The target is a HEAT repeat-containing protein from Pseudomonadota, with the sequence: MTCDLPSDFAAERERLLDPAHDEHEDIIGYLQDYPDPASVPYLKRAIALKPALAYLDYDDYGAYYKKCLWALQAIGTAEAIAVIRECASADDEALRAQALYRLERIAQ

The starting binder is a nanobody, numbered sequentially along its chain: QLQLVESGGGLVQAGGSLRLSCTASGSTLDMGWFRQGPGKEREFVAYILDMSGNTYYADSVKGRFTISRDNAKNTLYLQMNSLKSEDTAVYYCAAKDGAELLRFVWGKGTRVTVSS

Predicted complex (target, then binder):
Amino acid sequence: MTCDLPSDFAAERERLLDPAHDEHEDIIGYLQDYPDPASVPYLKRAIALKPALAYLDYDDYGAYYKKCLWALQAIGTAEAIAVIRECASADDEALRAQALYRLERIAQ
Amino acid sequence: QLQLVESGGGLVQAGGSLRLSCTASGSTLDMGWFRQGPGKEREFVAYILDMSGNTYYADSVKGRFTISRDNAKNTLYLQMNSLKSEDTAVYYCAAKDGAELLRFVWGKGTRVTVSS
């Protein structure tokens, strides 16, 4: 079993939860490229953090949420899929729609 | 339902100091302070992570403001030193809910006015 995570991975993952910058979508992509089950709680926190990220107040058509769900799917553990299912019942319509679509894709 | 109640706002002269408090009614994880000045968009001020204790600050407040939390009192603090008129705003406490992990909750705000 070989874990081939980049040396800066843990530090960049921590930065996902820092509201002071505008690089969250890039970090989510990094987590997708190097799927790690330990990233699931960070992605869940990142989904919840979206209302606090003022640079995303424009209508992004659910793109931020979509990227979080893509990273969760790439991790693919039972815990990651459970987060996607939880999002499919969210009050936020954009999150719910993205999660429902993602679940349909997983079932294929 | 998680509720956040801010206190400690008021009128203070430029160069002065003020300490804001935010008491949470339930379990919280990551927490922070945001503000909205007159005619401005809400902006980030300071944030503290539950998992690591790491803190983050907006560039405009670095070196002047300090965020901290007292978990025993379920209270978040913002120590504001060297206040400037530009710091005049309604300050909002915000937190990631510890029980409803997809929820991010805002307080009602406390007003800070910095006069020259």
């Amino acid at each position: 079993m070989t874990c081939d995570l980049p040396s800066d991975f843990a530090a960049e993952r921590e930065r996902l939860l820092d509201p002071a910058h505008d690089e969250h979508e890039d970090i989510i992509g990094y987590l997708q490229d190097y799927p790690d089950p330990a990233s699931v709680p960070y992605l869940k926190r990142a989904i919840a953090l979206k209302p606090a990220l003022a640079y995303l107040d424009y209508d992004d058509y659910g793109a931020y949420y979509k990227k979080c769900l893509w990273a969760l799917q790439a991790i693919g553990t039972a815990e990651a899929i459970a987060v996607i299912r939880e999002c499919a019942s969210a009050d936020d319509e954009a999150l719910r729609a993205q999660a429902l679509y993602r679940l349909e894709r997983i079932a294929q | 339902q998680l509720q956040l109640v801010e206190s400690g706002g008021g009128l203070v002269q430029a160069g002065g100091s003020l300490r804001l408090s935010c008491t949470a009614s339930g379990s919280t994880l990551d927490m922070g302070w945001f503000r909205q000045g007159p005619g401005k968009e809400r902006e980030f001020v300071a944030y503290i992570l539950d998992m690591s204790g790491n803190t983050y600050y907006a560039d405009s407040v670095k070196g002047r403001f300090t965020i901290s939390r007292d978990n025993a009192k379920n209270t978040l603090y913002l120590q504001m030193n060297s206040l400037k008129s530009e710091d005049t705003a309604v300050y909002y406490c915000a937190a990631k809910d510890g029980a409803e992990l997809l929820r991010f909750v805002w307080g009602k705000g406390t007003r800070v006015t910095v006069s020259s």

All structures and binding effects described here come from computation rather than measurement.

What happens with tryptophan in place of the binder's Asp30, which forms a salt bridge with the target's Arg45? The candidate is a far poorer predicted binder than its parent, the starting design, and cannot be placed on the target with confidence. Tryptophan removes a negative charge and adds a large ring, so the likely cost is the lost pairing with arginine, perhaps compounded by crowding.

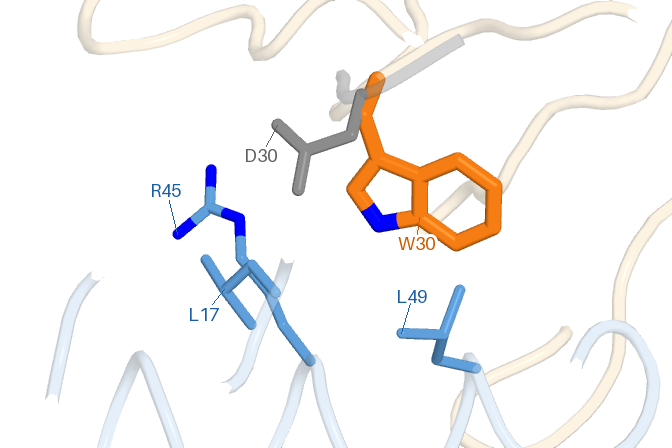
Tryptophan in place of Asp30, overlaid on the parent's pose, with the old side chain gray, the new one orange and target Leu17, Arg45 and Leu49 blue. These views use one predicted model apiece and draw its polar contacts as dashes; the description keeps to bonds found in a majority of the models.

How does glycine fare in place of the same Asp30, the partner of target Arg45? It ranks far worse, and no reliable binding pose emerges. Glycine has no side chain to crowd anything, which points to the missing aspartate as the problem common to both mutations, although a looser backbone could also contribute.

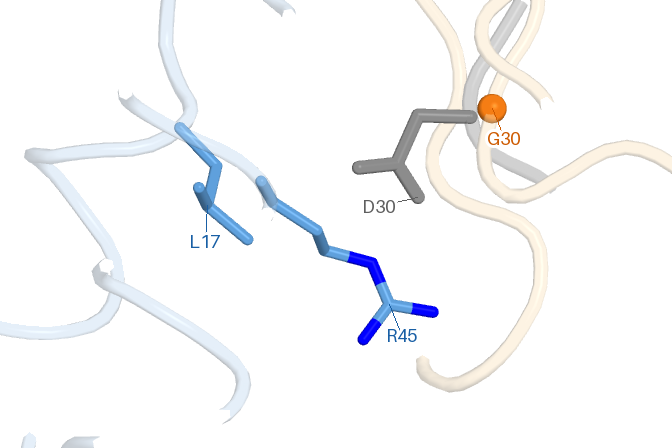
Glycine in place of Asp30, overlaid on the parent's pose beside target Leu17 and Arg45.

The binder's Tyr47 rests against Pro19 and Leu49 of the target; what does valine do in its place? Predicted binding is much weaker, and the arrangement of the complex becomes uncertain. Valine is hydrophobic but short, and it probably cannot span the two nonpolar target residues as the broad tyrosine ring does.

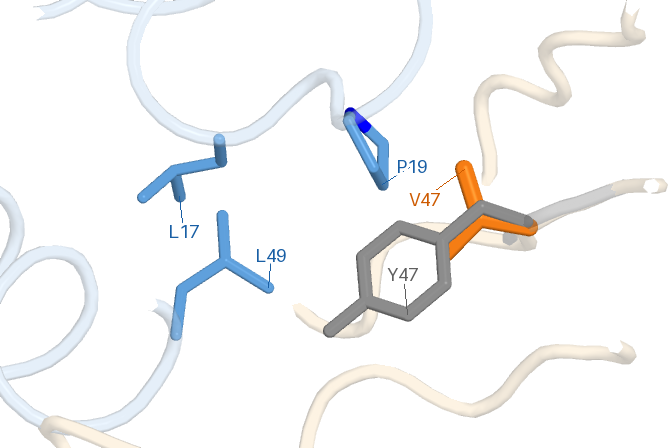
Valine in place of Tyr47, superimposed on the parent's pose with target Leu17, Pro19 and Leu49.

What about aspartate in place of the binder's Met51, which lies against target Tyr42 and Arg45? This candidate ranks better and becomes the parent. Asp51 trades those packing contacts for a salt bridge with Arg45. The benefit may come from the charge pair, or simply from taking a long, nonpolar side chain out of a charged patch.

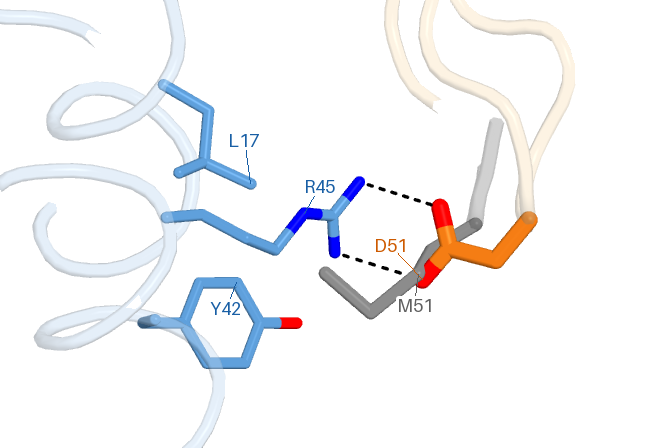
Aspartate in place of Met51, with target Leu17, Tyr42 and Arg45.

What is the effect of arginine in place of the binder's Tyr56, which contacts Asp18 and Pro19 in a target loop? The predicted effect is strongly negative, with no dependable pose to inspect. Arginine might look like a natural partner for Asp18, but aromatic rings pack well against proline, and a flexible, charged chain probably cannot replace that fit.

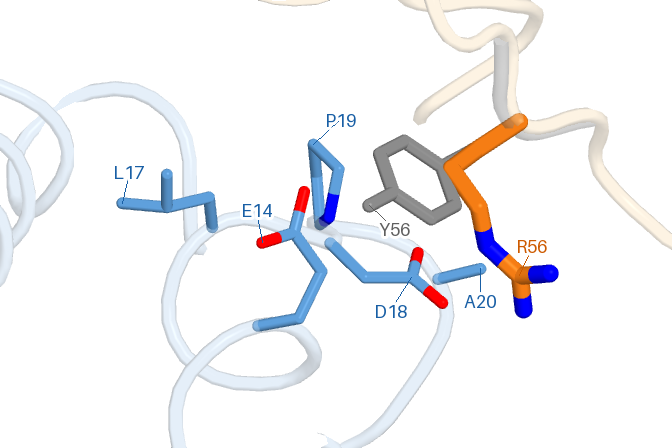
Arginine in place of Tyr56, overlaid on the parent's pose near target Glu14, Leu17, Asp18, Pro19 and Ala20.

The binder's Asp50 only grazes target Arg45; how does the design respond to glycine in its place? Predicted binding is stronger, so the parent now carries both Gly50 and Asp51. Glycine itself hardly meets Arg45 either, and the changes appear elsewhere. Binder Leu29 now leans on Arg45, while binder Leu49 packs against target Glu14 and binder Ser52 hydrogen-bonds to it. Binder Phe104 loses its contact with target Pro51. Glycine's backbone freedom may let the loop settle more closely, and having one less negative charge on a loop that faces Glu14 could also help.

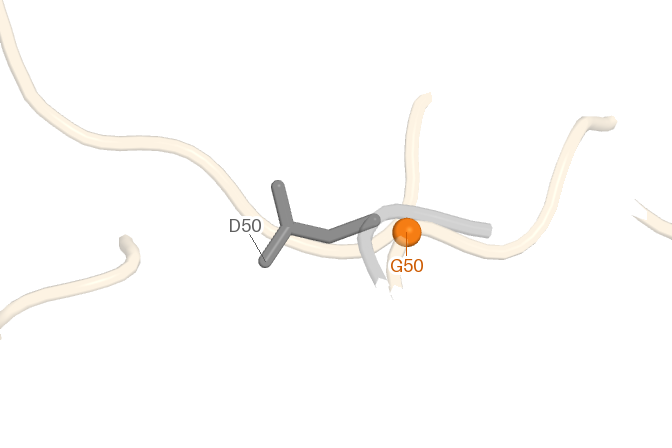
Glycine in place of Asp50, with no target residue near enough to be drawn.

What comes of tryptophan in place of the binder's Leu101, which makes only glancing contact with target Glu86? The candidate ranks about the same, and the parent is kept. Tryptophan spreads over target Lys44, Ile47, Val83, Glu86 and Cys87 and forms a hydrogen bond with Glu86. Next to it, binder Leu102 gains contact with target Ala90 but loses Ile47. The ring may partly be taking over surface that its neighbor already covered, a reminder that more contact need not mean stronger predicted binding.

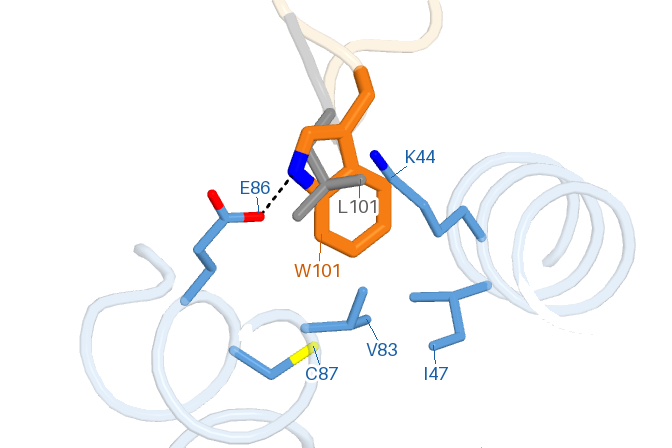
Tryptophan in place of Leu101, with target Lys44, Ile47, Val83, Glu86 and Cys87.

The binder's Asp51 pairs with target Arg45 but also sits near the like charge of target Glu14; what does glycine do in its place? Predicted binding is essentially unchanged, and Asp51 stays in the parent. Gly51 makes no lasting contact with the target, although the backbone of binder Gly50 now hydrogen-bonds to Arg45. That bond and relief from repulsion may offset the lost salt bridge. The result also suggests that the earlier gain at position 51 owed something to removing methionine.

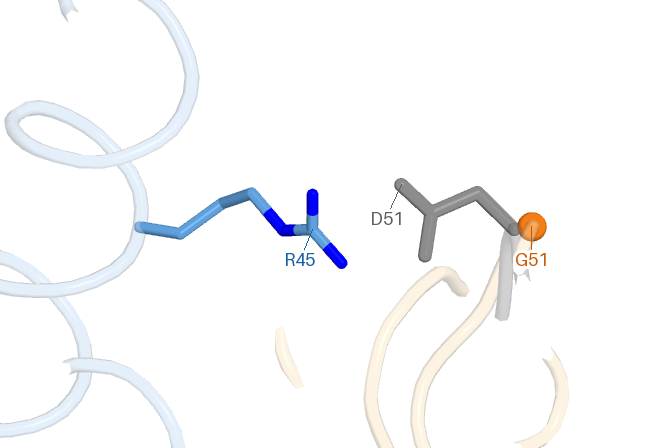
Glycine in place of Asp51, shown with target Arg45.

How does arginine fare in place of the binder's Leu102, which nestles against target Ile47, Glu86 and Cys87? It makes a poorer predicted binder. Arg102 keeps only the contact with Glu86, without forming a salt bridge, and binder Glu100 comes close to that same negatively charged residue. Lost hydrophobic packing on Ile47 and Cys87 is the likely cause, and repulsion between the glutamates may add to it.

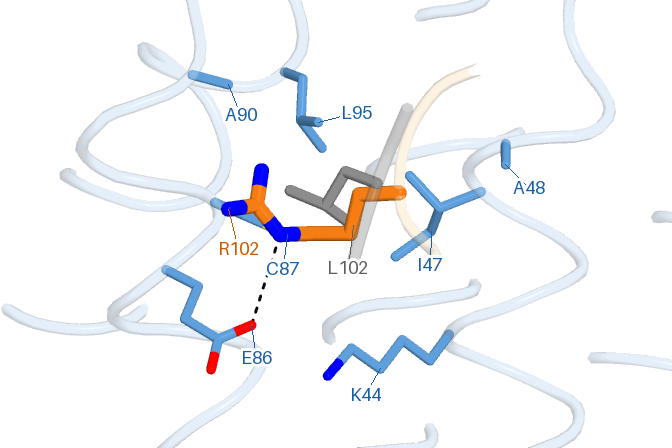
Arginine in place of Leu102, with target Lys44, Ile47, Ala48, Glu86, Cys87, Ala90 and Leu95.

And lysine in place of the binder's Leu101, which just brushes target Glu86? The predicted effect is neutral, and the mutation is not carried forward. Despite its opposite charge, lysine has no more hold on Glu86 than leucine does. Its flexible side chain probably remains in water, where a nearby charge offers little reward.

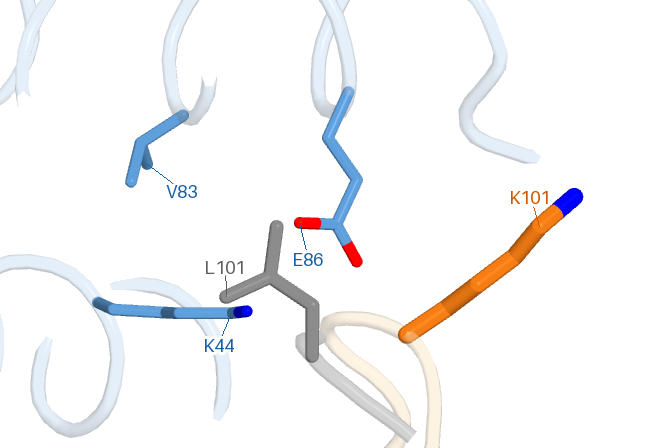
Lysine in place of Leu101, beside target Lys44, Val83 and Glu86.

The binder's Phe104 covers Ala48, Leu49 and Ala52 on a helical stretch of the target; what happens with proline in its place? This candidate ranks far worse. Pro104 touches target Pro51 instead, and binder Leu49 and Ser52 both lose their contacts with target Glu14. Proline is probably too compact to cover the nonpolar patch, and its constrained backbone may shift the binder enough to disturb another loop.

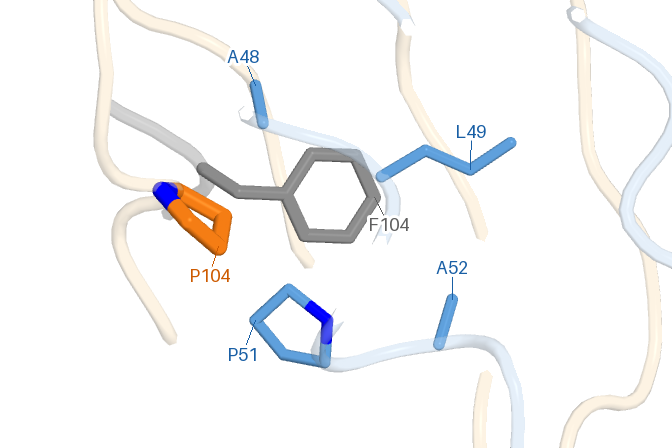
Proline in place of Phe104, with target Ala48, Leu49, Pro51 and Ala52.

What follows from isoleucine in place of the binder's Arg103, which scarcely reaches target Ala48? The candidate ranks roughly level with the parent, which is retained. Isoleucine makes the same marginal contact. Since a long, charged side chain and a branched, nonpolar one serve about equally, this side chain seems to contribute little to the interface.

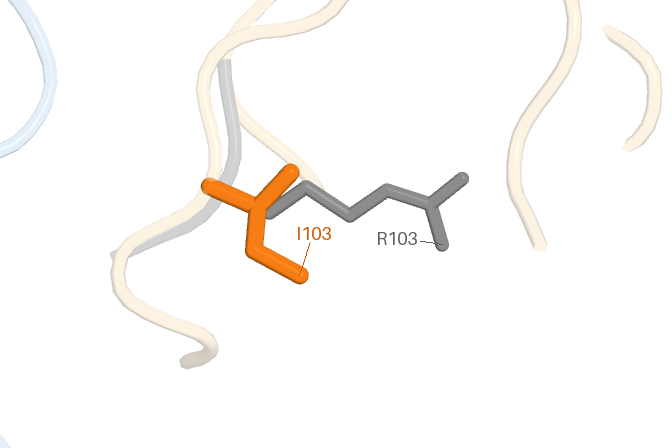
Isoleucine in place of Arg103, with no target residue close enough to show.

How does methionine do in place of the binder's Phe104, the ring lying over target Ala48, Leu49 and Ala52? It is a comparable predicted binder, and the parent keeps phenylalanine. Met104 retains only the contact with Ala48, so the contacts alone do not explain the tolerance. A sizeable, flexible hydrophobic side chain may be enough here, even without an aromatic ring.

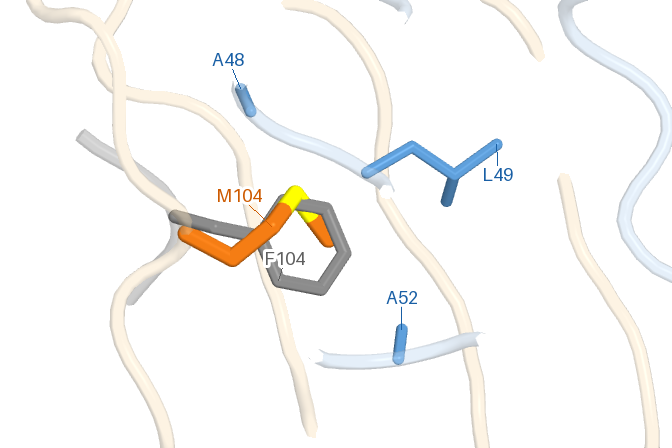
Methionine in place of Phe104, beside target Ala48, Leu49 and Ala52.

The binder's own Leu49 sits against target Glu14 and Leu17; what is the result of phenylalanine in its place? Predicted binding is far weaker, and the nanobody has no well-defined position on the target. Both side chains are hydrophobic, so size and shape are the likely issue: a rigid ring may not fit the space that leucine occupies.

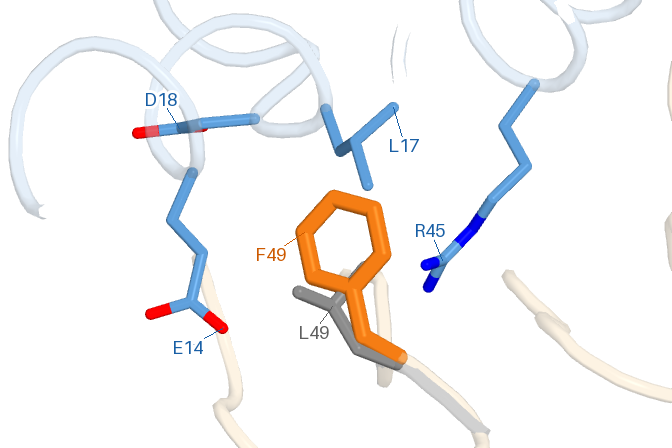
Phenylalanine in place of binder Leu49, overlaid on the parent's pose with target Glu14, Leu17, Asp18 and Arg45.

What about asparagine in place of the binder's Asp30, which still forms its salt bridge with target Arg45? The predicted effect is large and negative, leaving no trustworthy pose. Asparagine is close to aspartate in size and can form hydrogen bonds, but it has no charge. Taken with tryptophan and glycine, it suggests that the negative charge itself matters at position 30, even when binder Asp51 is also available to pair with Arg45.

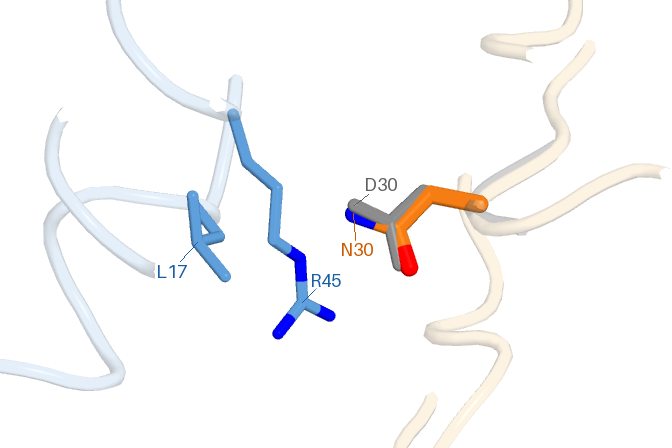
Asparagine in place of Asp30, superimposed on the parent's pose near target Leu17 and Arg45.

What does tyrosine do in place of the binder's Phe104, whose contacts are target Ala48, Leu49 and Ala52? The candidate ranks worse than the parent. Tyr104 touches the same residues, so the contacts offer no explanation. One possibility is that the added hydroxyl gives up water on this nonpolar surface without finding a hydrogen-bond partner in return.

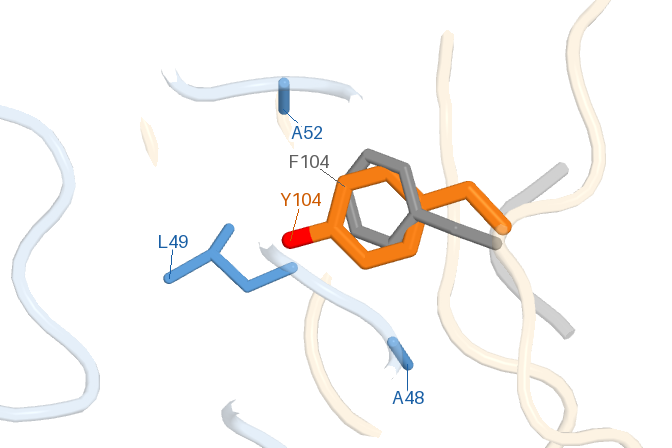
Tyrosine in place of Phe104, with target Ala48, Leu49 and Ala52.

How does the design respond to glutamate in place of the binder's Leu49, which packs against target Glu14 and Leu17? It becomes a much poorer predicted binder, and its placement on the target is unresolved. Glutamate would offer Leu17 less hydrophobic surface and bring a negative charge toward Glu14, either of which could account for the loss.

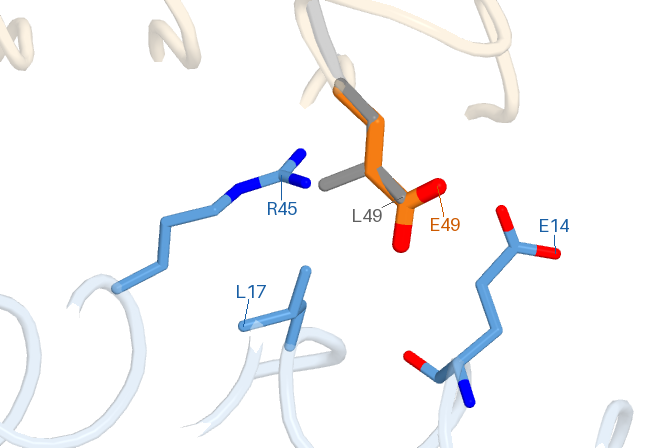
Glutamate in place of binder Leu49, overlaid on the parent's pose beside target Glu14, Leu17 and Arg45.

The best design overall carries glycine in place of Asp50 and aspartate in place of Met51. It ranks far better than the starting design, and its interface is predicted with confidence. Its sequence is: QLQLVESGGGLVQAGGSLRLSCTASGSTLDMGWFRQGPGKEREFVAYILGDSGNTYYADSVKGRFTISRDNAKNTLYLQMNSLKSEDTAVYYCAAKDGAELLRFVWGKGTRVTVSS

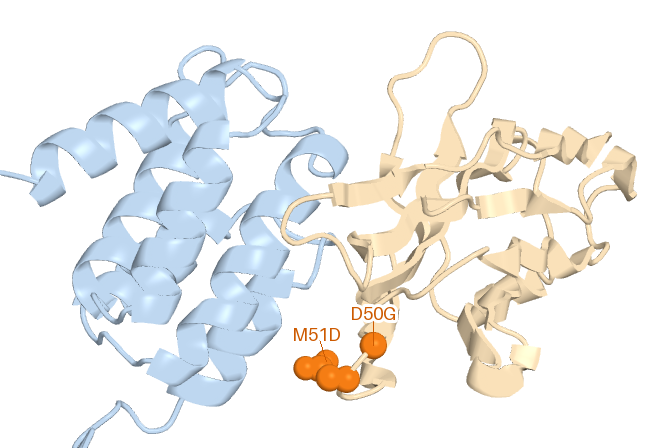
The whole final complex, with the target pale blue, the binder pale orange and the mutated positions, Gly50 and Asp51, as orange spheres.

Against this target, the predictions favor a binder that combines a specific charge pair with well-fitted packing. Binder position 30 calls for a negative charge facing target Arg45, supplied by aspartate. Tyrosines at binder positions 47 and 56 suit the surface around target Pro19, and leucine at position 49 has the size and nonpolar character to fit against target Glu14 and Leu17. Binder position 102 favors a hydrophobic side chain such as leucine against target Ile47 and Cys87, while position 104 favors a sizeable nonpolar one, phenylalanine or methionine, by target Ala48. Small residues do best at binder positions 50 and 51, with glycine at the first and aspartate or glycine at the second. Positions 101 and 103 accept the alternatives tried without a clear predicted gain.

The predictions argue against removing the binder's charge at 30, shrinking the side chain at 47, putting an aromatic ring or an acid at 49, and using proline or tyrosine at 104. They also disfavor giving up packing at 56 or 102 for an arginine, even with an acidic target residue close by.